Sequence determinants of a minibinder interface with a SnoaL-like enzyme

The target is a putative bacterial SnoaL-like aldol condensation-catalyzing enzyme: MSTVSTGSTASDARLEANKRTVLAFYQAAINEKDHHAAAKLLGDTYIQHNPRIADGLEGFREFVETLRVDFPDLRCEVRRIFAEGDHVIAHVHGVRVPGGPVTAIVDIFRLEGGRIAEHWDVMQQVPDEARNRNGMF

The starting design is a 90-residue minibinder: SKEALQELIELAKKLIELIESGEKTPEEVVRILVRILNKKPSLKANQAPFYNFVYKYAPGGQGGDSPEDREDAIELLREAIEKLEEMKKQ

Modelled complex:
Amino acid sequence: MSTVSTGSTASDARLEANKRTVLAFYQAAINEKDHHAAAKLLGDTYIQHNPRIADGLEGFREFVETLRVDFPDLRCEVRRIFAEGDHVIAHVHGVRVPGGPVTAIVDIFRLEGGRIAEHWDVMQQVPDEARNRNGMF
Amino acid sequence: SKEALQELIELAKKLIELIESGEKTPEEVVRILVRILNKKPSLKANQAPFYNFVYKYAPGGQGGDSPEDREDAIELLREAIEKLEEMKKQ
Repeated sequence: MSTVSTGSTASDARLEANKRTVLAFYQAAINEKDHHAAAKLLGDTYIQHNPRIADGLEGFREFVETLRVDFPDLRCEVRRIFAEGDHVIAHVHGVRVPGGPVTAIVDIFRLEGGRIAEHWDVMQQVPDEARNRNGMF
Repeated sequence: SKEALQELIELAKKLIELIESGEKTPEEVVRILVRILNKKPSLKANQAPFYNFVYKYAPGGQGGDSPEDREDAIELLREAIEKLEEMKKQ
């Protein structure tokens, strides 16, 4: 009994490290739009499941450059983040322009060796009307 | 200004033509639109009517290039024109 650890086990430490990597990824790729910095957080391969983004590391580079050139004001804020096994799930508040529509995003990442290897998402624009007053975040 | 709003209406009509003719996909049209807006502050200040179109058809978005997507993209641009016309009247 007295050896009960309140600190991280190897599994807990890995889950926390994976969450930190995903948070750093959002900052580098999305908020700073720096594909060089963001690529350091990716593995040797990167599998993209968003049908509007090209696959692989080159597809990632192209996407980040599109954000930098065409959507320089796009920002995101991670509202909730969870890790289980080798996956991280993030609930994200995104805007393309200040004062414009808010996008609610759920991203799923798979990490391998502490680096991001695979990405899925679903998203919707927060609607103008709602049946409750709780918001989507 | 009314001049900026009229410019946006004319732009939206041209963007519709590009989709209707098959010359450009909805995503390509979004990219044309945002590049113009990023270069012209007076137009960018009045961009709100285009938010739904841009949201759906921007790179990484949910819209595609099926015949149904092309019809949907055109309708979103027509809605933007309606909103721009209303803004001109005020």

The site spans a target helix bearing T66 and D70, the adjoining F71, loops at N50–I53 and R96–P101, and strand residues T103 and M123–Q125. Helix 2 of the binder faces D70, with which its R31 and R35 form salt bridges. Helix 3 lies against V97, P101 and Q125, and the following loop runs from F71 towards N50 and R52. All structures described here, like every gain, loss or neutral result, are computational estimates rather than measurements. Each trial modifies the best design so far, termed the parent sequence, and is judged against it.

1. V34I is predicted to weaken binding to the target. In helix 2 of the binder, V34 rests against target D70 and F71, whereas the variant cannot be placed reliably on the target. Isoleucine adds only a methylene group, which suggests that there is little spare room here.

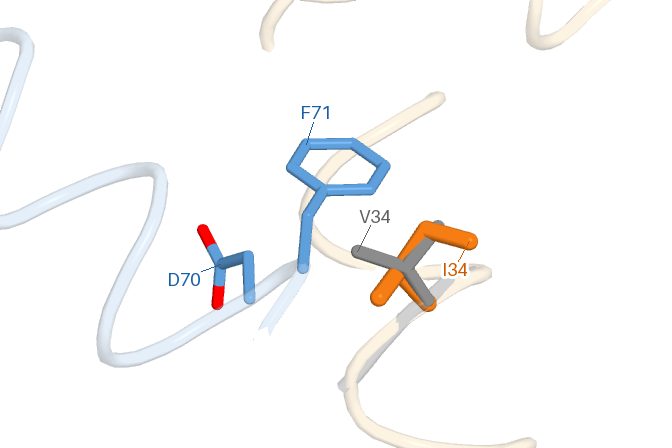
V34I beside target D70 and F71, with the old side chain in gray, the new one in orange and target residues in blue. Throughout, dashed lines are the polar contacts of just the one model drawn; the text follows the consensus of the predictions, so the two can differ.

2. The N38D form is predicted to perform worse than the parent sequence. Binder N38, also in helix 2, hydrogen-bonds to the backbone of target D70, and with aspartate no dependable binding mode emerges. A carboxylate cannot donate a hydrogen bond as the amide can, and its charge is probably unwelcome beside D70.

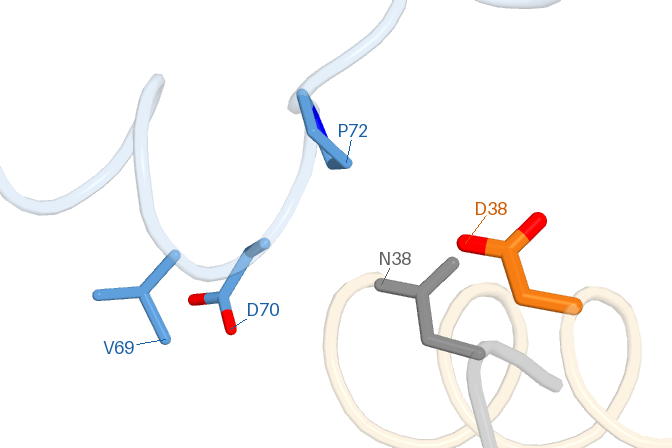
N38D with target V69, D70 and P72.

3. For G61W with G63K, the computed result is unfavorable. In the binder loop, G61 grazes target R52 and G63 bonds to it through the backbone, but the variant has no well-defined placement. Tryptophan may crowd the loop, or lysine may repel the arginine; the trial cannot separate these possibilities.

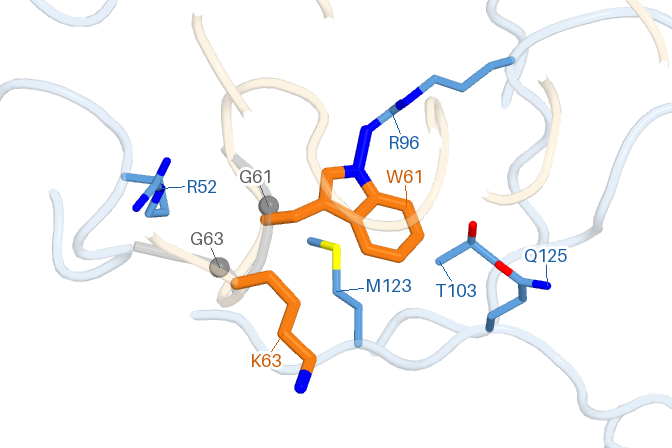
G61W and G63K with target R52, R96 and M123.

4. A58E registers a predicted loss. The methyl group of binder A58, in the same loop, lies against target F71, while the glutamate variant yields no trustworthy complex. A longer, charged side chain is plausibly hard to accommodate against this aromatic ring.

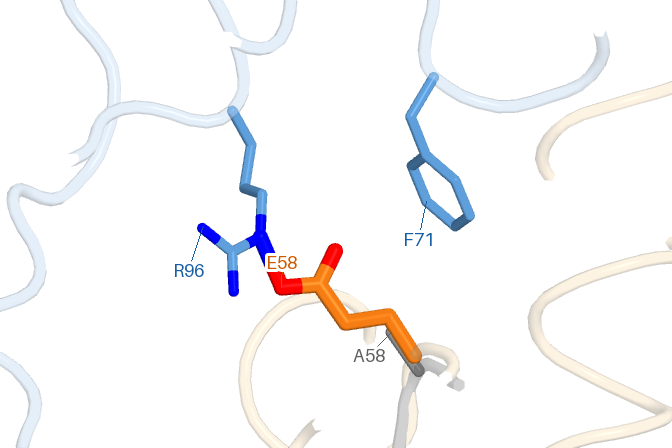
A58E with target F71 and R96.

5. With Y55H and A58V together, modelled binding suffers. Binder Y55, in helix 3, lies across target T103, Q124 and Q125 and bonds to the Q125 backbone, while A58 meets F71. The variant's position is uncertain, so either lost tyrosine contacts or crowding by the branched valine could be responsible.

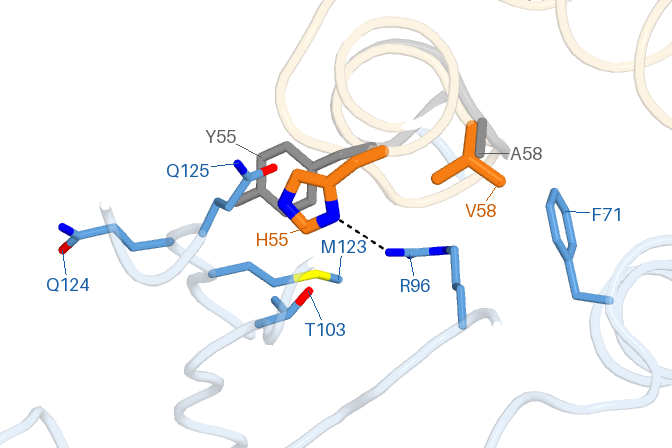
Y55H and A58V with target F71, T103, Q124 and Q125.

6. Should the binder carry N46Y and G61A, its affinity is expected to rise greatly. Position 46, in helix 3, makes no persistent target contact with either side chain. A61 keeps the light touch of glycine on target R52 and also brushes R96 and M123. Meanwhile, binder Y55 gives up its T103 contact and Q125 backbone bond, settling against R96 and bonding to the backbones of R96 and P101. Alanine may restrict the loop to a useful conformation, but the contacts do not readily explain so large a gain, and neither substitution can be credited alone. Both enter the parent sequence.

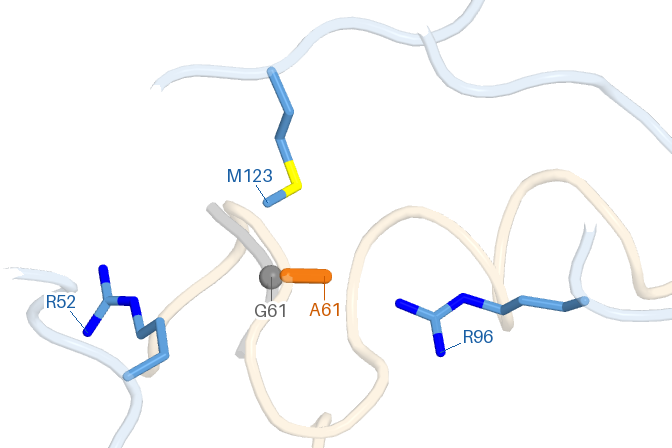
G61A with target R52, R96 and M123.

7. Y51F leaves predicted binding essentially unchanged. Either ring at this helix 3 position sits against target V97, G100 and P101, implying that the aromatic surface matters more than the hydroxyl. The parent sequence keeps Y51.

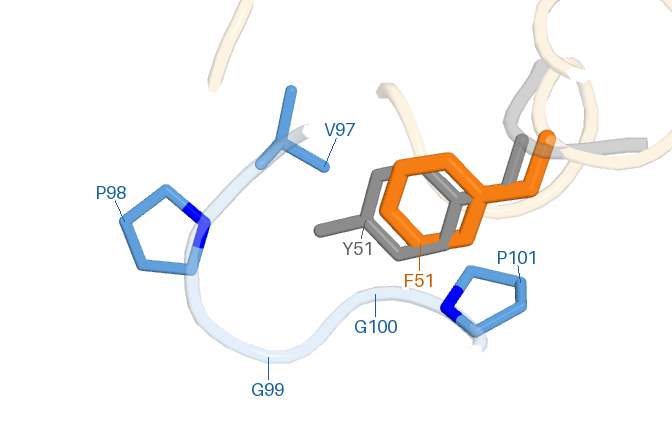
Y51F with the target loop from V97 to P101.

8. The Q62E form is computed to fare worse than the parent sequence. In the parent, binder Q62 lies against target M123 and hydrogen-bonds to its backbone, while its own backbone bonds to R52. Glutamate retains only the R52 interaction. The likely cause is loss of the amide donor that holds this loop residue to the target strand.

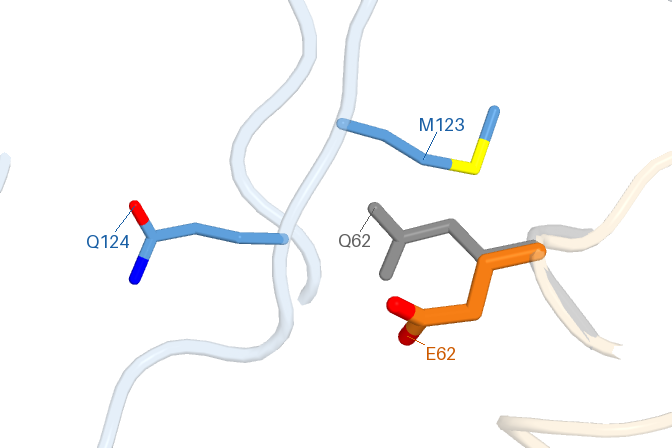
Q62E with target M123 and Q124.

9. For Y55N, the prediction is an improvement. The binder's tyrosine contacts target R96 and P101 and bonds to their backbones. Asparagine instead hydrogen-bonds to R96, T103 and Q125 and nestles against P101 and Q125. A compact amide, able both to donate and to accept, appears to suit this polar patch better than a large ring. The gain comes despite loss of a salt bridge between binder K44 and target D73, and N55 is carried forward.

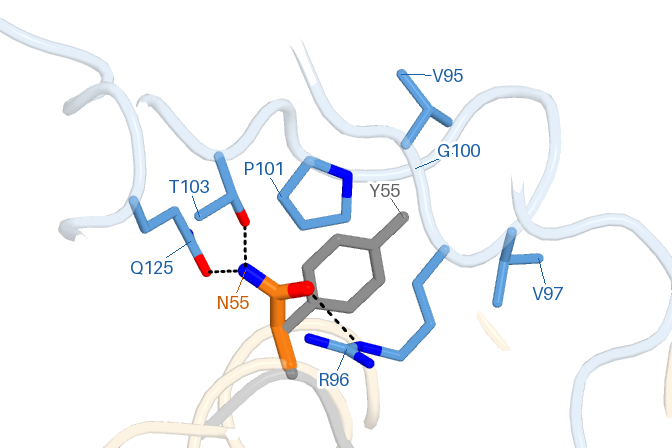
Y55N with target R96, P101, T103 and Q125.

10. A58L returns a computed loss. Binder A58 now touches both target F71 and R96, whereas leucine keeps only F71. Binder V54 also loses F71, and N55 loses its bond to R96. New contacts from binder V30, R35 and Q47 to target F71, D70 and R96, respectively, evidently do not compensate. As with glutamate, excess bulk is a plausible cause.

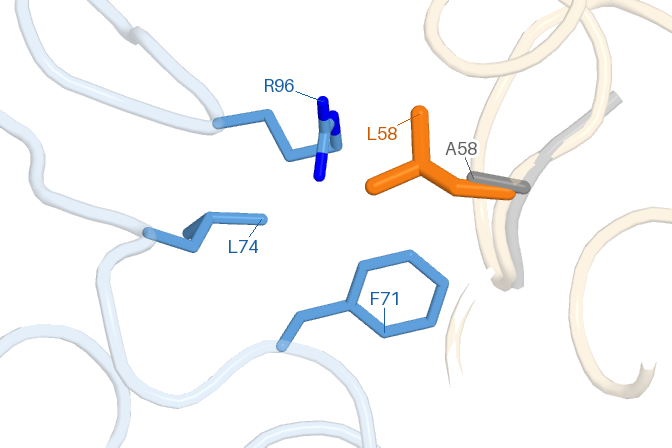
A58L with target F71, L74 and R96.

11. In the case of G60S, predicted binding declines. Serine preserves the binder's backbone hydrogen bond to target N50 and adds packing against I53 and F63, so the contacts do not account for the result. The loop may need a backbone geometry that glycine adopts more easily.

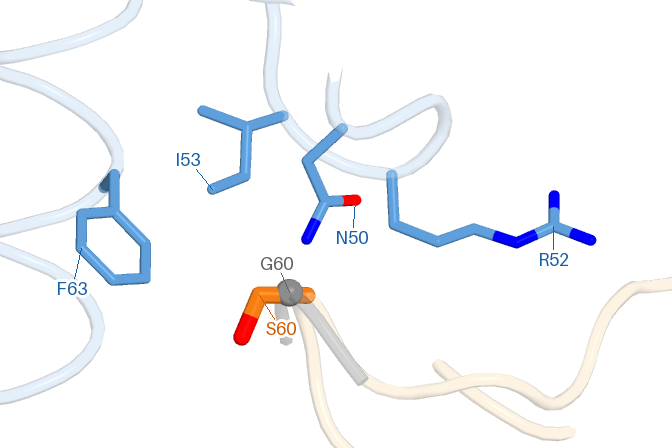
G60S with target N50, R52, I53 and F63.

12. If the binder carries Y51E and A61P, its affinity is expected to fall sharply. Binder Y51 covers target V97 and G99–P101, and A61 lightly touches N50, R52, R96 and M123; the variant finds no reliable arrangement on the target. Glutamate replaces an aromatic surface with a charge, and proline constrains the loop backbone, so either or both may be at fault.

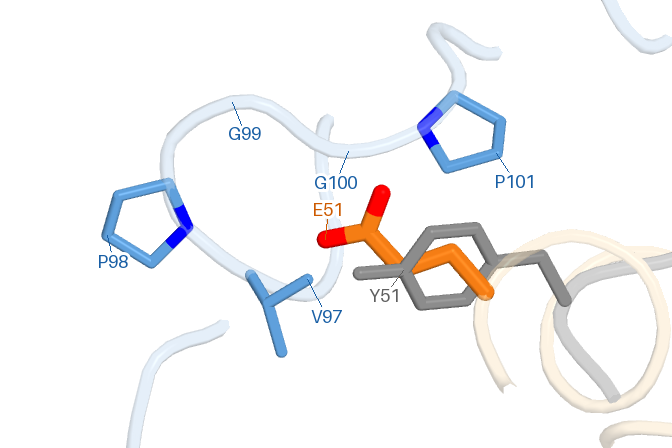
Y51E with target residues V97 to P101.

13. Combining N52D with N55Y weakens modelled binding. Binder D52 maintains the hydrogen bond that asparagine makes to target Q125. The restored tyrosine lies across T103, Q124 and Q125 and bonds to the Q125 backbone, but lacks the bonds of N55 to R96 and T103. Trial 9 suggests that this reversion contributes to the loss, while the effect of N52D remains unresolved.

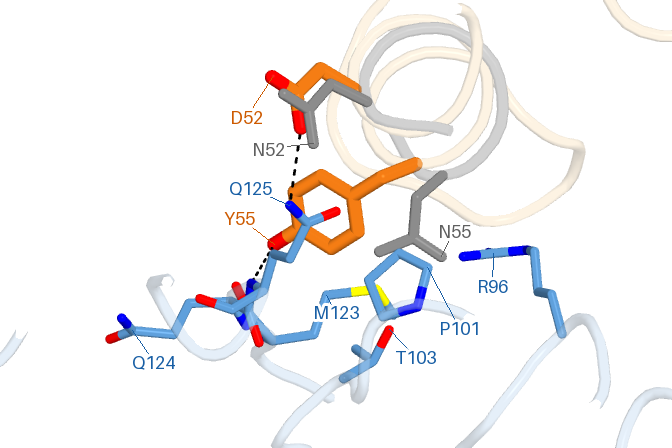
N52D and N55Y with target R96, T103, Q124 and Q125.

14. The A58Q form is predicted to perform far worse than the parent sequence. Like leucine, glutamine keeps target F71 but loses R96, and again binder V54 leaves F71 and N55 no longer bonds to R96. Binder V30, R35 and V54 gain packing on target F71, D70 and R96, respectively. The recurrence points to a size limit at position 58, perhaps compounded here by burial of a polar group.

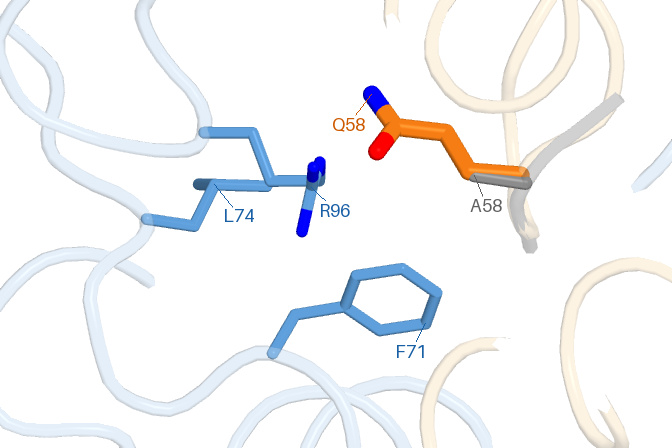
A58Q with target F71, L74 and R96.

15. For Q47L, the calculation shows no appreciable difference. Binder Q47, in helix 3, only skims target V97, and leucine makes fuller hydrophobic contact with it. This added packing seems to contribute little, and Q47 is retained.

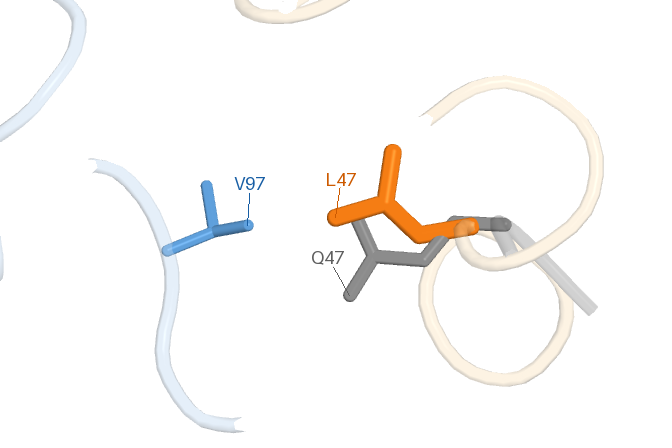
Q47L with target V97.

16. The predicted verdict on V54L is neutral. Valine in helix 3 contacts target F71, whereas leucine merely grazes R96. Binder V30 comes into contact with F71, which may offset the loss. The parent sequence keeps V54.

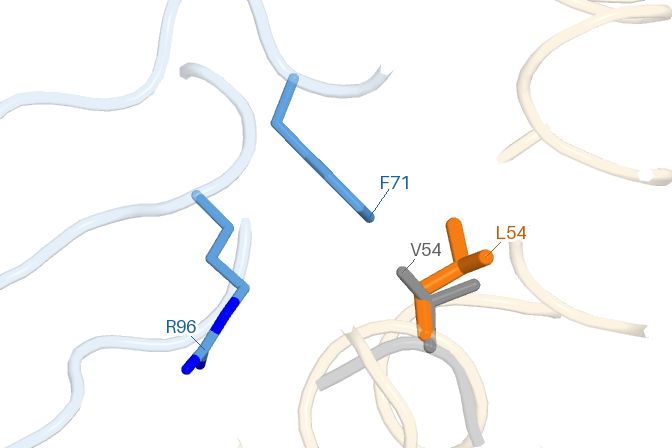
V54L with target F71 and R96.

The best design is that of trial 9, which carries N46Y, Y55N and G61A. It is predicted to bind far better than the starting design, and its interface is modelled with confidence.

Its sequence is: SKEALQELIELAKKLIELIESGEKTPEEVVRILVRILNKKPSLKAYQAPFYNFVNKYAPGAQGGDSPEDREDAIELLREAIEKLEEMKKQ

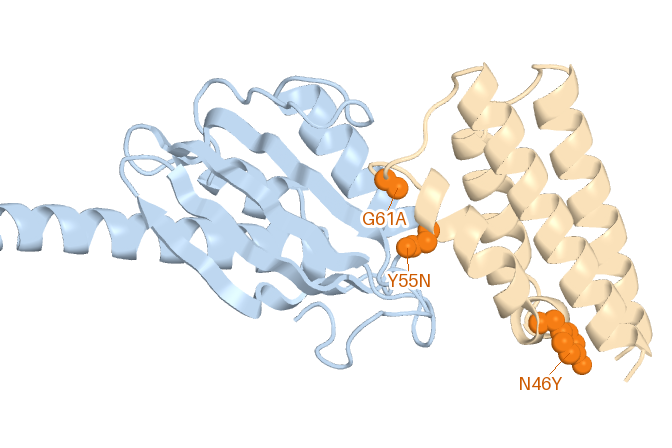
The final complex, with the target in pale blue, the binder in pale orange and side chains that differ from the start as orange spheres.

Taken together, the predictions favor a binder that meets target D70 with basic residues and a neutral amide. R31 and R35 supply the salt bridges, although neither is varied here, and N38 bonds to the backbone. Around target F71, compact nonpolar side chains are preferred: valine over isoleucine at position 34, and alanine over glutamate, leucine or glutamine at 58, with P59 packing alongside. Along helix 3, the models favor an aromatic ring at 51 against the target's V97–P101 loop, and asparagine at 55 to engage R96, T103 and Q125. Positions 47 and 54 tolerate leucine without benefit.

In the binder loop, the favored arrangement keeps the backbones of G60 and G63 bonded to target N50 and R52, and the amide of Q62 against M123. Alanine at 61 is supported only jointly with tyrosine at 46. The predictions argue against enlarging positions 34, 58 or 60 and against exchanging the amides at 38 and 62 for acids. With less certainty, since these occur only in pairs, they also discourage tryptophan or proline at 61, lysine at 63 and glutamate at 51.